# Swapping residues in a minibinder against a Paenibacillus VOC family protein

Target, a VOC family protein from Paenibacillus: MGEGTFRVVRQHFAFQVTLEDLKQSVTYLKAKGIETSNFLDDEKEQLYVFGWMPAVSVYFRDPDGHSLEFLAVLPDLPRPELGMVPWKEWELIHGRT

Starting binder: PPRRLIVNLAWLDDGDIKSEIDEIPVDPDFDPDDLHRLRIPVPDEVSPDDEVKARVALVEDGTILRPISVDVEVDDNGNAVVEDWSLIQ

The two are predicted to dock like this:
Amino acid sequence: MGEGTFRVVRQHFAFQVTLEDLKQSVTYLKAKGIETSNFLDDEKEQLYVFGWMPAVSVYFRDPDGHSLEFLAVLPDLPRPELGMVPWKEWELIHGRT
Amino acid sequence: PPRRLIVNLAWLDDGDIKSEIDEIPVDPDFDPDDLHRLRIPVPDEVSPDDEVKARVALVEDGTILRPISVDVEVDDNGNAVVEDWSLIQ
Repeated sequence: MGEGTFRVVRQHFAFQVTLEDLKQSVTYLKAKGIETSNFLDDEKEQLYVFGWMPAVSVYFRDPDGHSLEFLAVLPDLPRPELGMVPWKEWELIHGRT
Repeated sequence: PPRRLIVNLAWLDDGDIKSEIDEIPVDPDFDPDDLHRLRIPVPDEVSPDDEVKARVALVEDGTILRPISVDVEVDDNGNAVVEDWSLIQ
């Protein structure tokens, strides 16, 4: 009985892209009417940097509801002490406002 | 230098971004293309109503090999459970 139980699990697919392509992809997806989101799914218009990588990610869904992600490595040394921060804050810290 | 998984848990605490990083060593024969299941203790300061997100990556000698990010479920014992995932290239 319990062995026949199943659970539908949405799949996640992540693609590493260049930083330039990530920037262009956000504009392109929005122009195609595809909503984008961030790591926290907090409905803010910002993306987050994982300081230990460091990398920035953007998320969206395919027509089947699978989670898709573009991830770009940033051109900076890792800063794990910063944890996860908004991308604008990362850029301010690195003098790229 | 052995491979390890870095797990970054993140959540909002009353609007503040919180982040915790943990490292989990993996066996030398760890296959990043298999489906995996992780159980990561959630910090005690996380309330039951918080949503926790996880970023997982395979790292070797400071180089990030394969990252993924997933939504997690918190089980009855307060562990974040990540399953049915494969690392990306």

Every structure and binding outcome here is a prediction from modelled complexes, and none is measured.

## Candidate 1

Q: Would you keep the binder swap E73Q or drop it?

A: Keep it; predicted binding improves. E73, on the binder's fourth strand, forms a salt bridge with target R7, whereas neutral Q73 finds no lasting partner. Elsewhere, binder S69 and S86 gain hydrogen bonds to target H12, and binder I88 meets target F15, although S69 loses target Y59. The salt bridge seems dispensable, and the benefit may come from these distant adjustments. The E73Q design becomes the parent sequence.

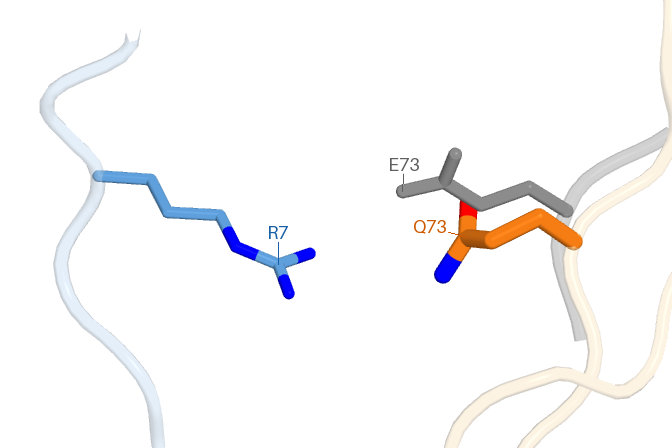
E73Q near target R7, with the old side chain in gray, the new one in orange and target residues in blue. The close-ups each come from a single predicted structure, whose polar contacts are dashed; the text goes by what most predictions agree on, which may be fewer bonds.

## Candidate 2

Q: Is this binder improved by I21V with R55N?

A: It appears not; predicted binding is far worse, and the binder's placement is uncertain. In the parent sequence, I21 on the second strand leans against target W52. R55 on the third lies along the target's F39, F50 and W52 and forms polar bonds with its S57, Y59 and E69. Short, uncharged asparagine probably cannot do both jobs, but the two swaps are not separated.

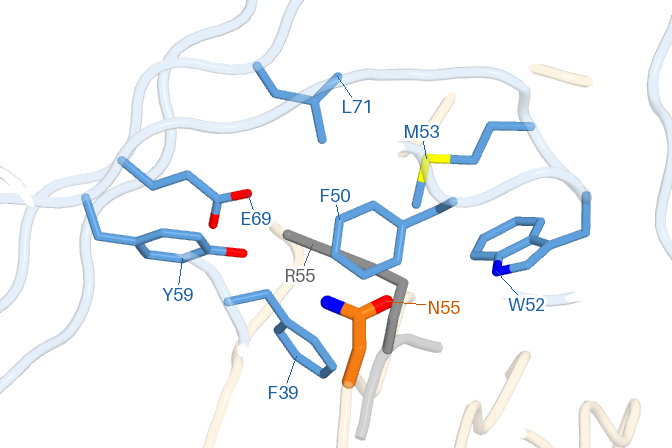
R55N with target F39, F50, W52, M53, Y59, E69 and L71.

## Candidate 3

Q: How would you rate K53F with R55W as a change to the binder?

A: Very harmful, most likely, and the model yields no trustworthy complex. K53, on the same strand as R55, normally rests against target F39 and L40. Aromatic rings might seem to suit this hydrophobic surface, but they replace flexible, charged chains, and tryptophan cannot make a salt bridge with target E69. Either swap could be responsible.

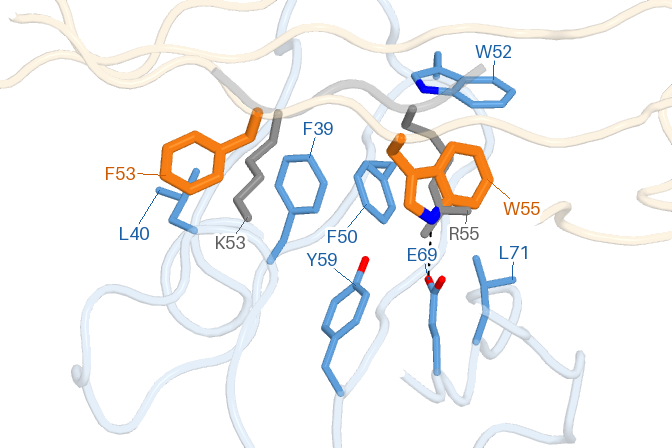
R55W and K53F with target F39, L40, F50, W52, Y59, E69 and L71.

## Candidate 4

Q: What happens to binding when the binder carries R55K?

A: It probably stays level. Lysine keeps arginine's contacts with the target's F39, F50 and W52, its hydrogen bonds to S57 and Y59, and its salt bridge with E69. A long chain with a positive tip appears sufficient in this setting, even though binder S69 and S86 lose their bonds to target H12. The parent sequence retains R55.

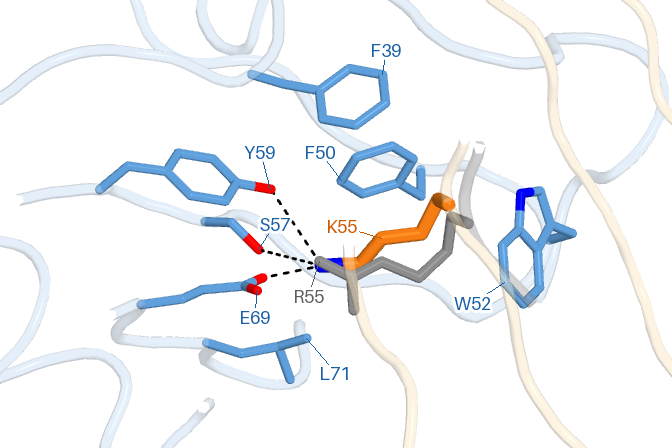
R55K with target F39, F50, W52, S57, Y59, E69 and L71.

## Candidate 5

Q: Would you keep or drop A57L in the binder?

A: Drop it; predicted binding suffers. A57, on the third strand, sits against target W52. Leucine also reaches target M53, but the binder repositions, and its N8 and R55 no longer nestle against W52. The extra bulk may disturb the close fit around that ring.

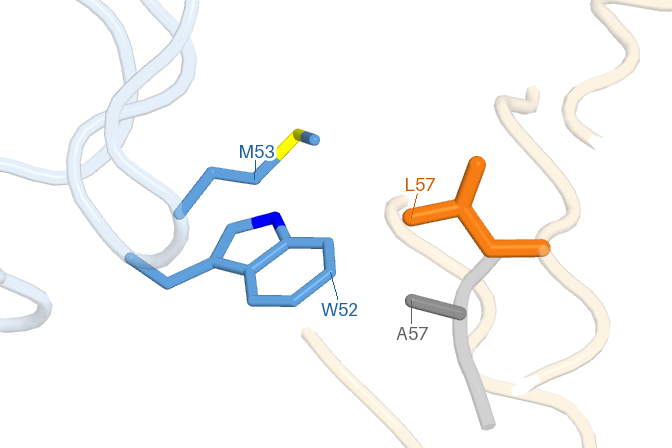
A57L with target W52 and M53.

## Candidate 6

Q: Is the binder improved by S19T with S69P?

A: It appears not; modelled binding worsens. On the second strand, T19 settles against target G83 and M84, which serine only grazes. On the fourth, P69 touches target H12 and A14 but gives up serine's hydrogen bonds to target H12 and E69. Proline lacks a hydroxyl and fits poorly in strands, so it is a plausible cause, though neither swap is tested alone.

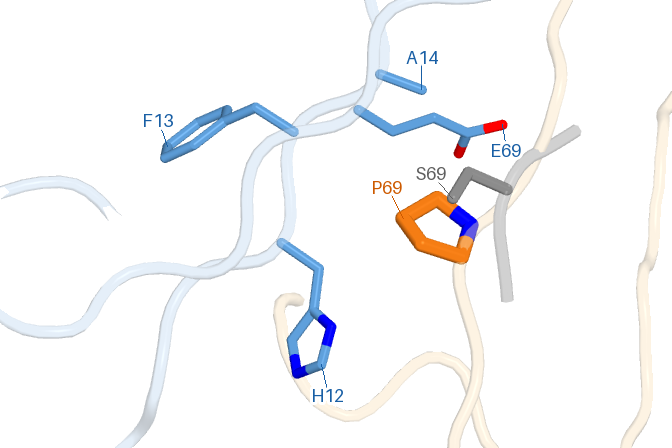
S69P with target H12, F13, A14 and E69.

## Candidate 7

Q: How does I88F rate as a modification to the binder?

A: Harmful, most likely. I88, in the binder's C-terminal tail, lies against target A14, F15 and Q16. Phenylalanine makes no persistent contact, and neighbouring Q89 loses its backbone hydrogen bond with target A14. Hydrophobicity alone seems insufficient here; the compact shape of isoleucine may help hold the tail along the target's strand.

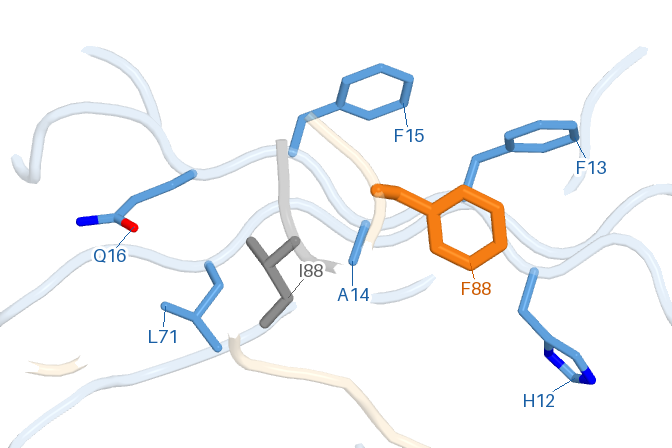
I88F with target H12, F13, A14, F15, Q16 and L71.

## Candidate 8

Q: What does the binder swap I64V do to binding?

A: Binding probably stays about the same. On the fourth strand, isoleucine and valine both touch target W52 and M53, suggesting that the extra carbon contributes little. The parent sequence keeps I64.

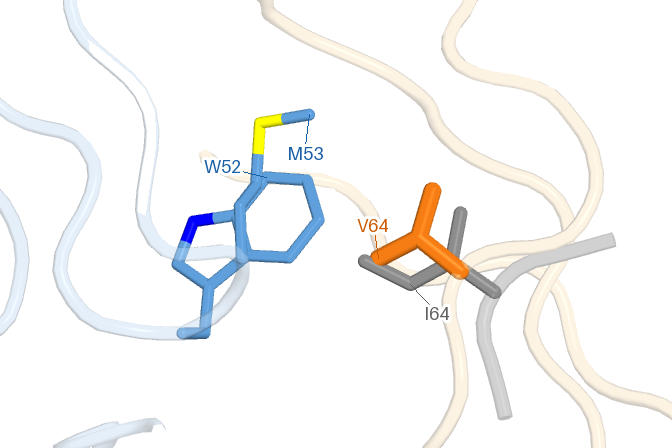
I64V with target W52 and M53.

## Candidate 9

Q: Is the binder's A57S one to keep or to drop?

A: Drop it; binding is expected to weaken. Serine still touches target W52, but the binder moves and, as with leucine, its N8 and R55 lose their snug contact with the ring. Since a small polar residue and a larger hydrophobic one both fare worse, this position seems to need something both small and nonpolar.

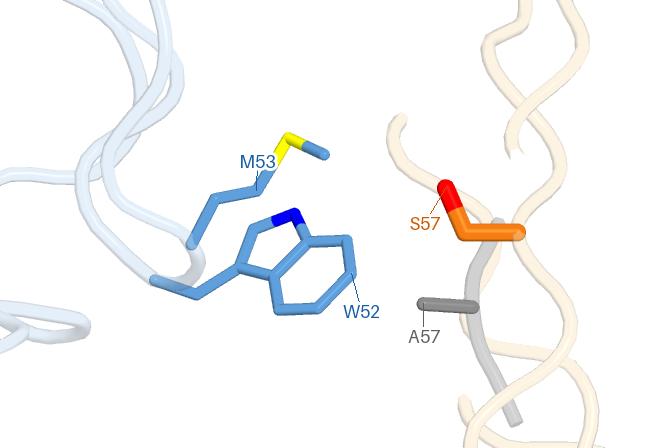
A57S with target W52 and M53.

## Candidate 10

Q: Does I6Q improve this binder?

A: It appears not; predicted binding falls sharply. Glutamine, like the isoleucine it replaces on the first strand, touches target W52. However, binder N8 loses its hydrogen bond to W52, and binder A57 loses contact with it. A flexible, polar chain probably supports the cluster around this ring less well than a branched hydrophobic one.

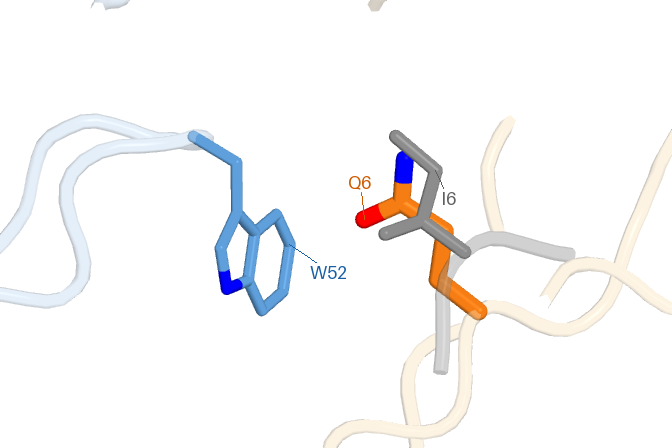
I6Q with target W52.

## Candidate 11

Q: How would you rate the binder swap I17V?

A: Strongly beneficial, most likely. I17, on the second strand, contacts target L40, Y48 and P86. Valine keeps L40 and Y48 and exchanges P86 for M84, while binder G15 gains a backbone hydrogen bond to target K44. The smaller side chain may let the adjoining loop settle closer. I17V joins E73Q in the parent sequence.

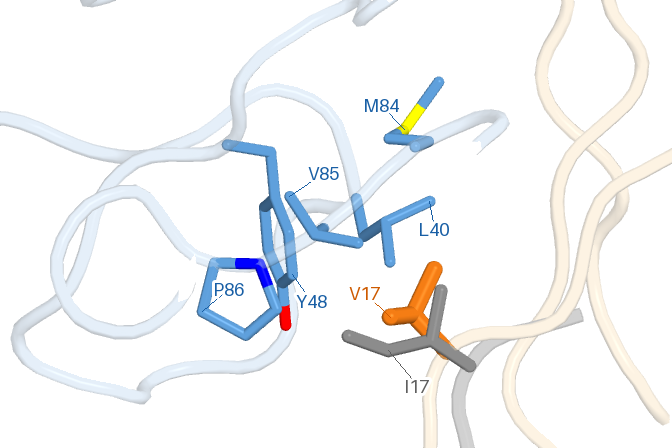
I17V with target L40, Y48, M84, V85 and P86.

## Candidate 12

Q: What happens to binding when the binder carries R55K alongside V17?

A: It probably deteriorates a great deal. Lysine preserves the aromatic contacts, the hydrogen bond to target Y59 and the salt bridge with target E69, and it adds target M53. Farther away, binder S69 loses target H12, and binder I88 loses target A14 and F15. Similar losses accompany the neutral result in candidate 4, so the contacts do not fully explain the drop. A swap tolerated in one parent sequence can be costly in another.

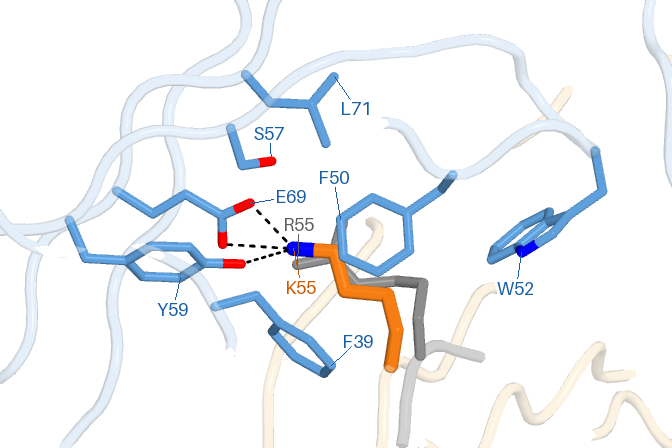
R55K with target F39, F50, W52, S57, Y59, E69 and L71.

## Candidate 13

Q: Would you keep or drop a binder with A54T and A57N?

A: Drop it; predicted binding suffers badly. Position 54, on the third strand, only brushes target F39 with either residue. N57 merely skims target W52 and M53, and binder N8 loses its hydrogen bond to W52. This fits a preference for alanine at 57, although A54T may contribute.

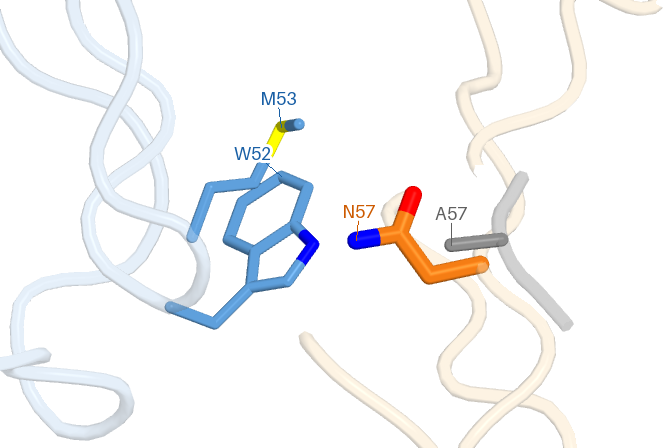
A57N with target W52 and M53.

## Candidate 14

Q: Is this binder improved by K53L?

A: It appears not; modelled binding is much worse. Leucine touches target F39 and L40 just as lysine does. Elsewhere, binder L12 loses target D42, and binder S19 loses its hydrogen bond to the backbone of target M84. The local contacts do not explain the drop, though lysine's positive charge may suit the target's nearby acidic D41 and D42.

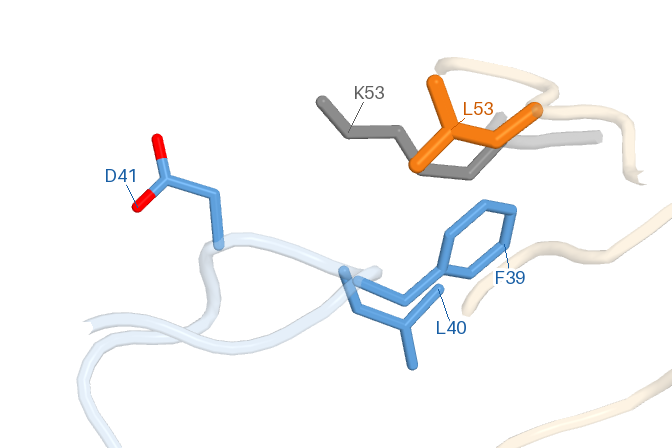
K53L with target F39, L40 and D41.

## Candidate 15

Q: How do I88D and Q89N rate together in the binder?

A: Very harmful, most likely. I88 contacts target A14, F15, Q16 and L71, whereas charged D88 has no stable partner. N89 keeps the backbone hydrogen bond with target A14, but loses the one with Q16 and the contact with F15. The tail appears to loosen, as with I88F, although the swaps cannot be judged separately.

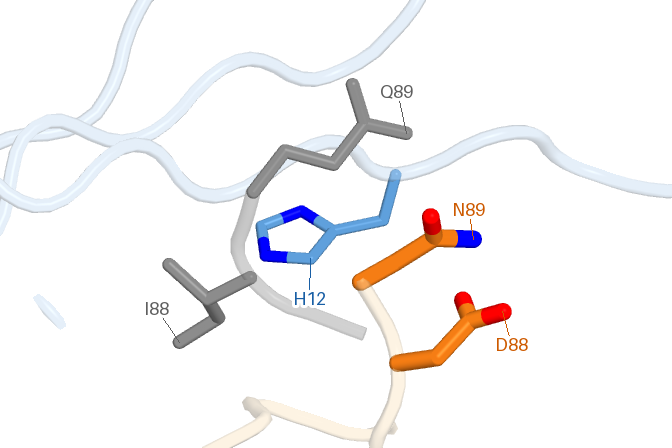
I88D and Q89N with target H12, the old binder being superimposed on the new pose.

## Candidate 16

Q: What happens to binding when the binder carries V56D and A57V?

A: It probably deteriorates steeply. V56, on the third strand, has only glancing contact with target W52, and aspartate loses even that. V57 adds target M53 to W52, but binder N8 loses its hydrogen bond to W52 and binder I64 slips off the ring. Crowding at 57 could be responsible, as could a charge that unsettles the strand at 56.

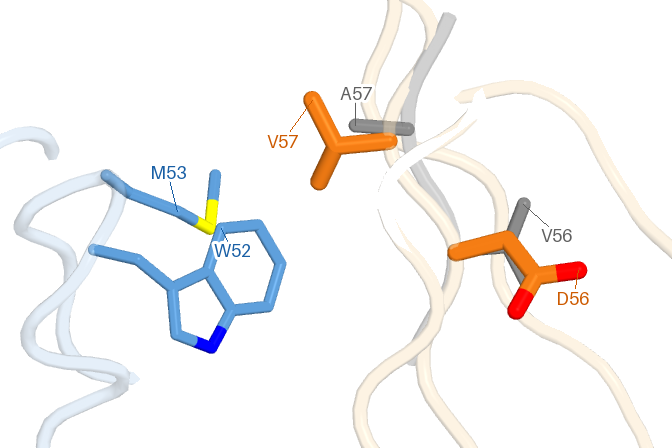
A57V and V56D with target W52 and M53.

## Candidate 17

Q: Would you keep the binder swap K53I or drop it?

A: Drop it; predicted binding is far worse, and the model cannot place the binder reliably. Isoleucine's contacts are therefore unknown. Together with K53L, this suggests that lysine offers more than a hydrocarbon surface for target F39 and L40, perhaps its charge or flexibility.

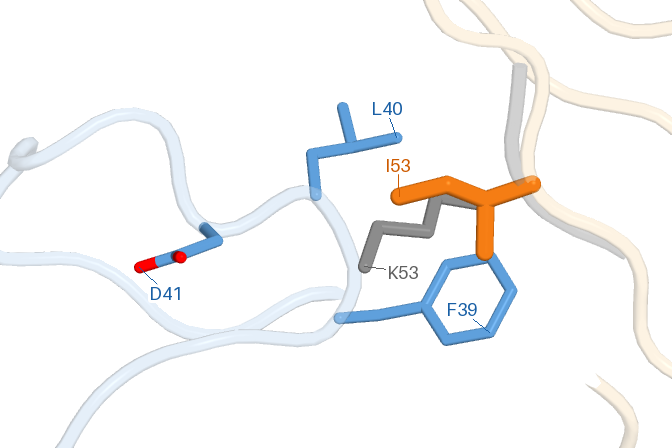
K53I with target F39, L40 and D41.

## Candidate 18

Q: Is the binder improved by I6V with N8M?

A: It appears so; predicted binding improves. On the first strand, V6 maintains isoleucine's contact with target W52. M8 gives up asparagine's hydrogen bond to W52 but extends across target F39, F50, W52 and M84, and binder R55 regains a hydrogen bond to target S57. Flexible, nonpolar methionine plausibly fills this hydrophobic patch, though neither swap can be credited alone. Both are carried forward.

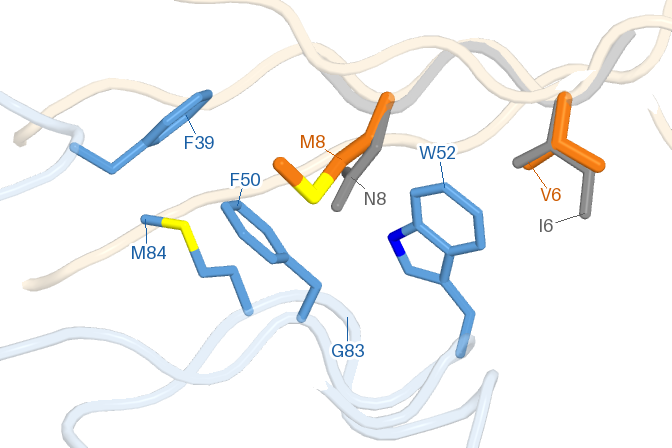
N8M and I6V with target F39, F50, W52, G83 and M84.

## What the target wants

The best design overall is candidate 18, which carries I6V, N8M, I17V and E73Q. Its modelled interface is confident, and it is predicted to bind far better than the starting binder.

Final binder: PPRRLVVMLAWLDDGDVKSEIDEIPVDPDFDPDDLHRLRIPVPDEVSPDDEVKARVALVEDGTILRPISVDVQVDDNGNAVVEDWSLIQ

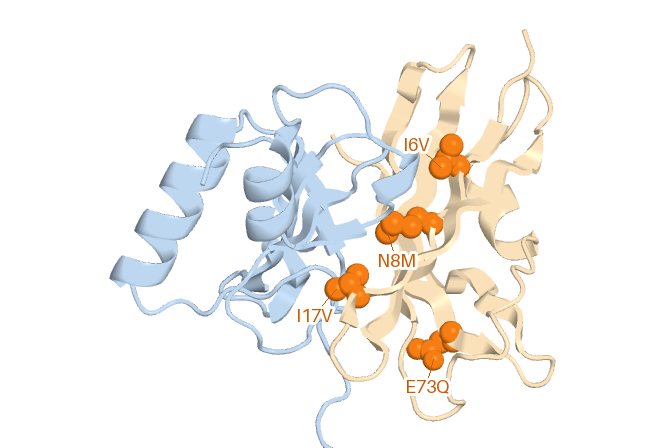
The whole final complex, with the target in pale blue, the binder in pale orange and side chains that differ from the start as orange spheres.

The predictions favor a close, largely nonpolar fit around the target's F39, F50, W52 and M84. On the binder, that means a branched hydrophobic residue at 6, methionine at 8 (tested only with V6) and alanine at 57, with isoleucine or valine at 64. Valine is preferred to isoleucine at 17, against target Y48 and M84.

They also favor long, positive side chains on the third strand: lysine at 53 over target F39 and L40, and arginine at 55 reaching past the aromatic rings to target E69. The best design retains S69 for hydrogen bonds to target H12 and E69, and I88 and Q89 along target A14 to Q16. It does without the salt bridge to target R7.

The models argue against glutamine at binder position 6, hydrophobic replacements at 53, larger or polar residues at 57, and phenylalanine at 88. Proline at 69 and aspartate at 56 or 88 are suspect, though each is seen only in a pair. Even lysine at 55 is risky, since its predicted effect depends on the rest of the binder.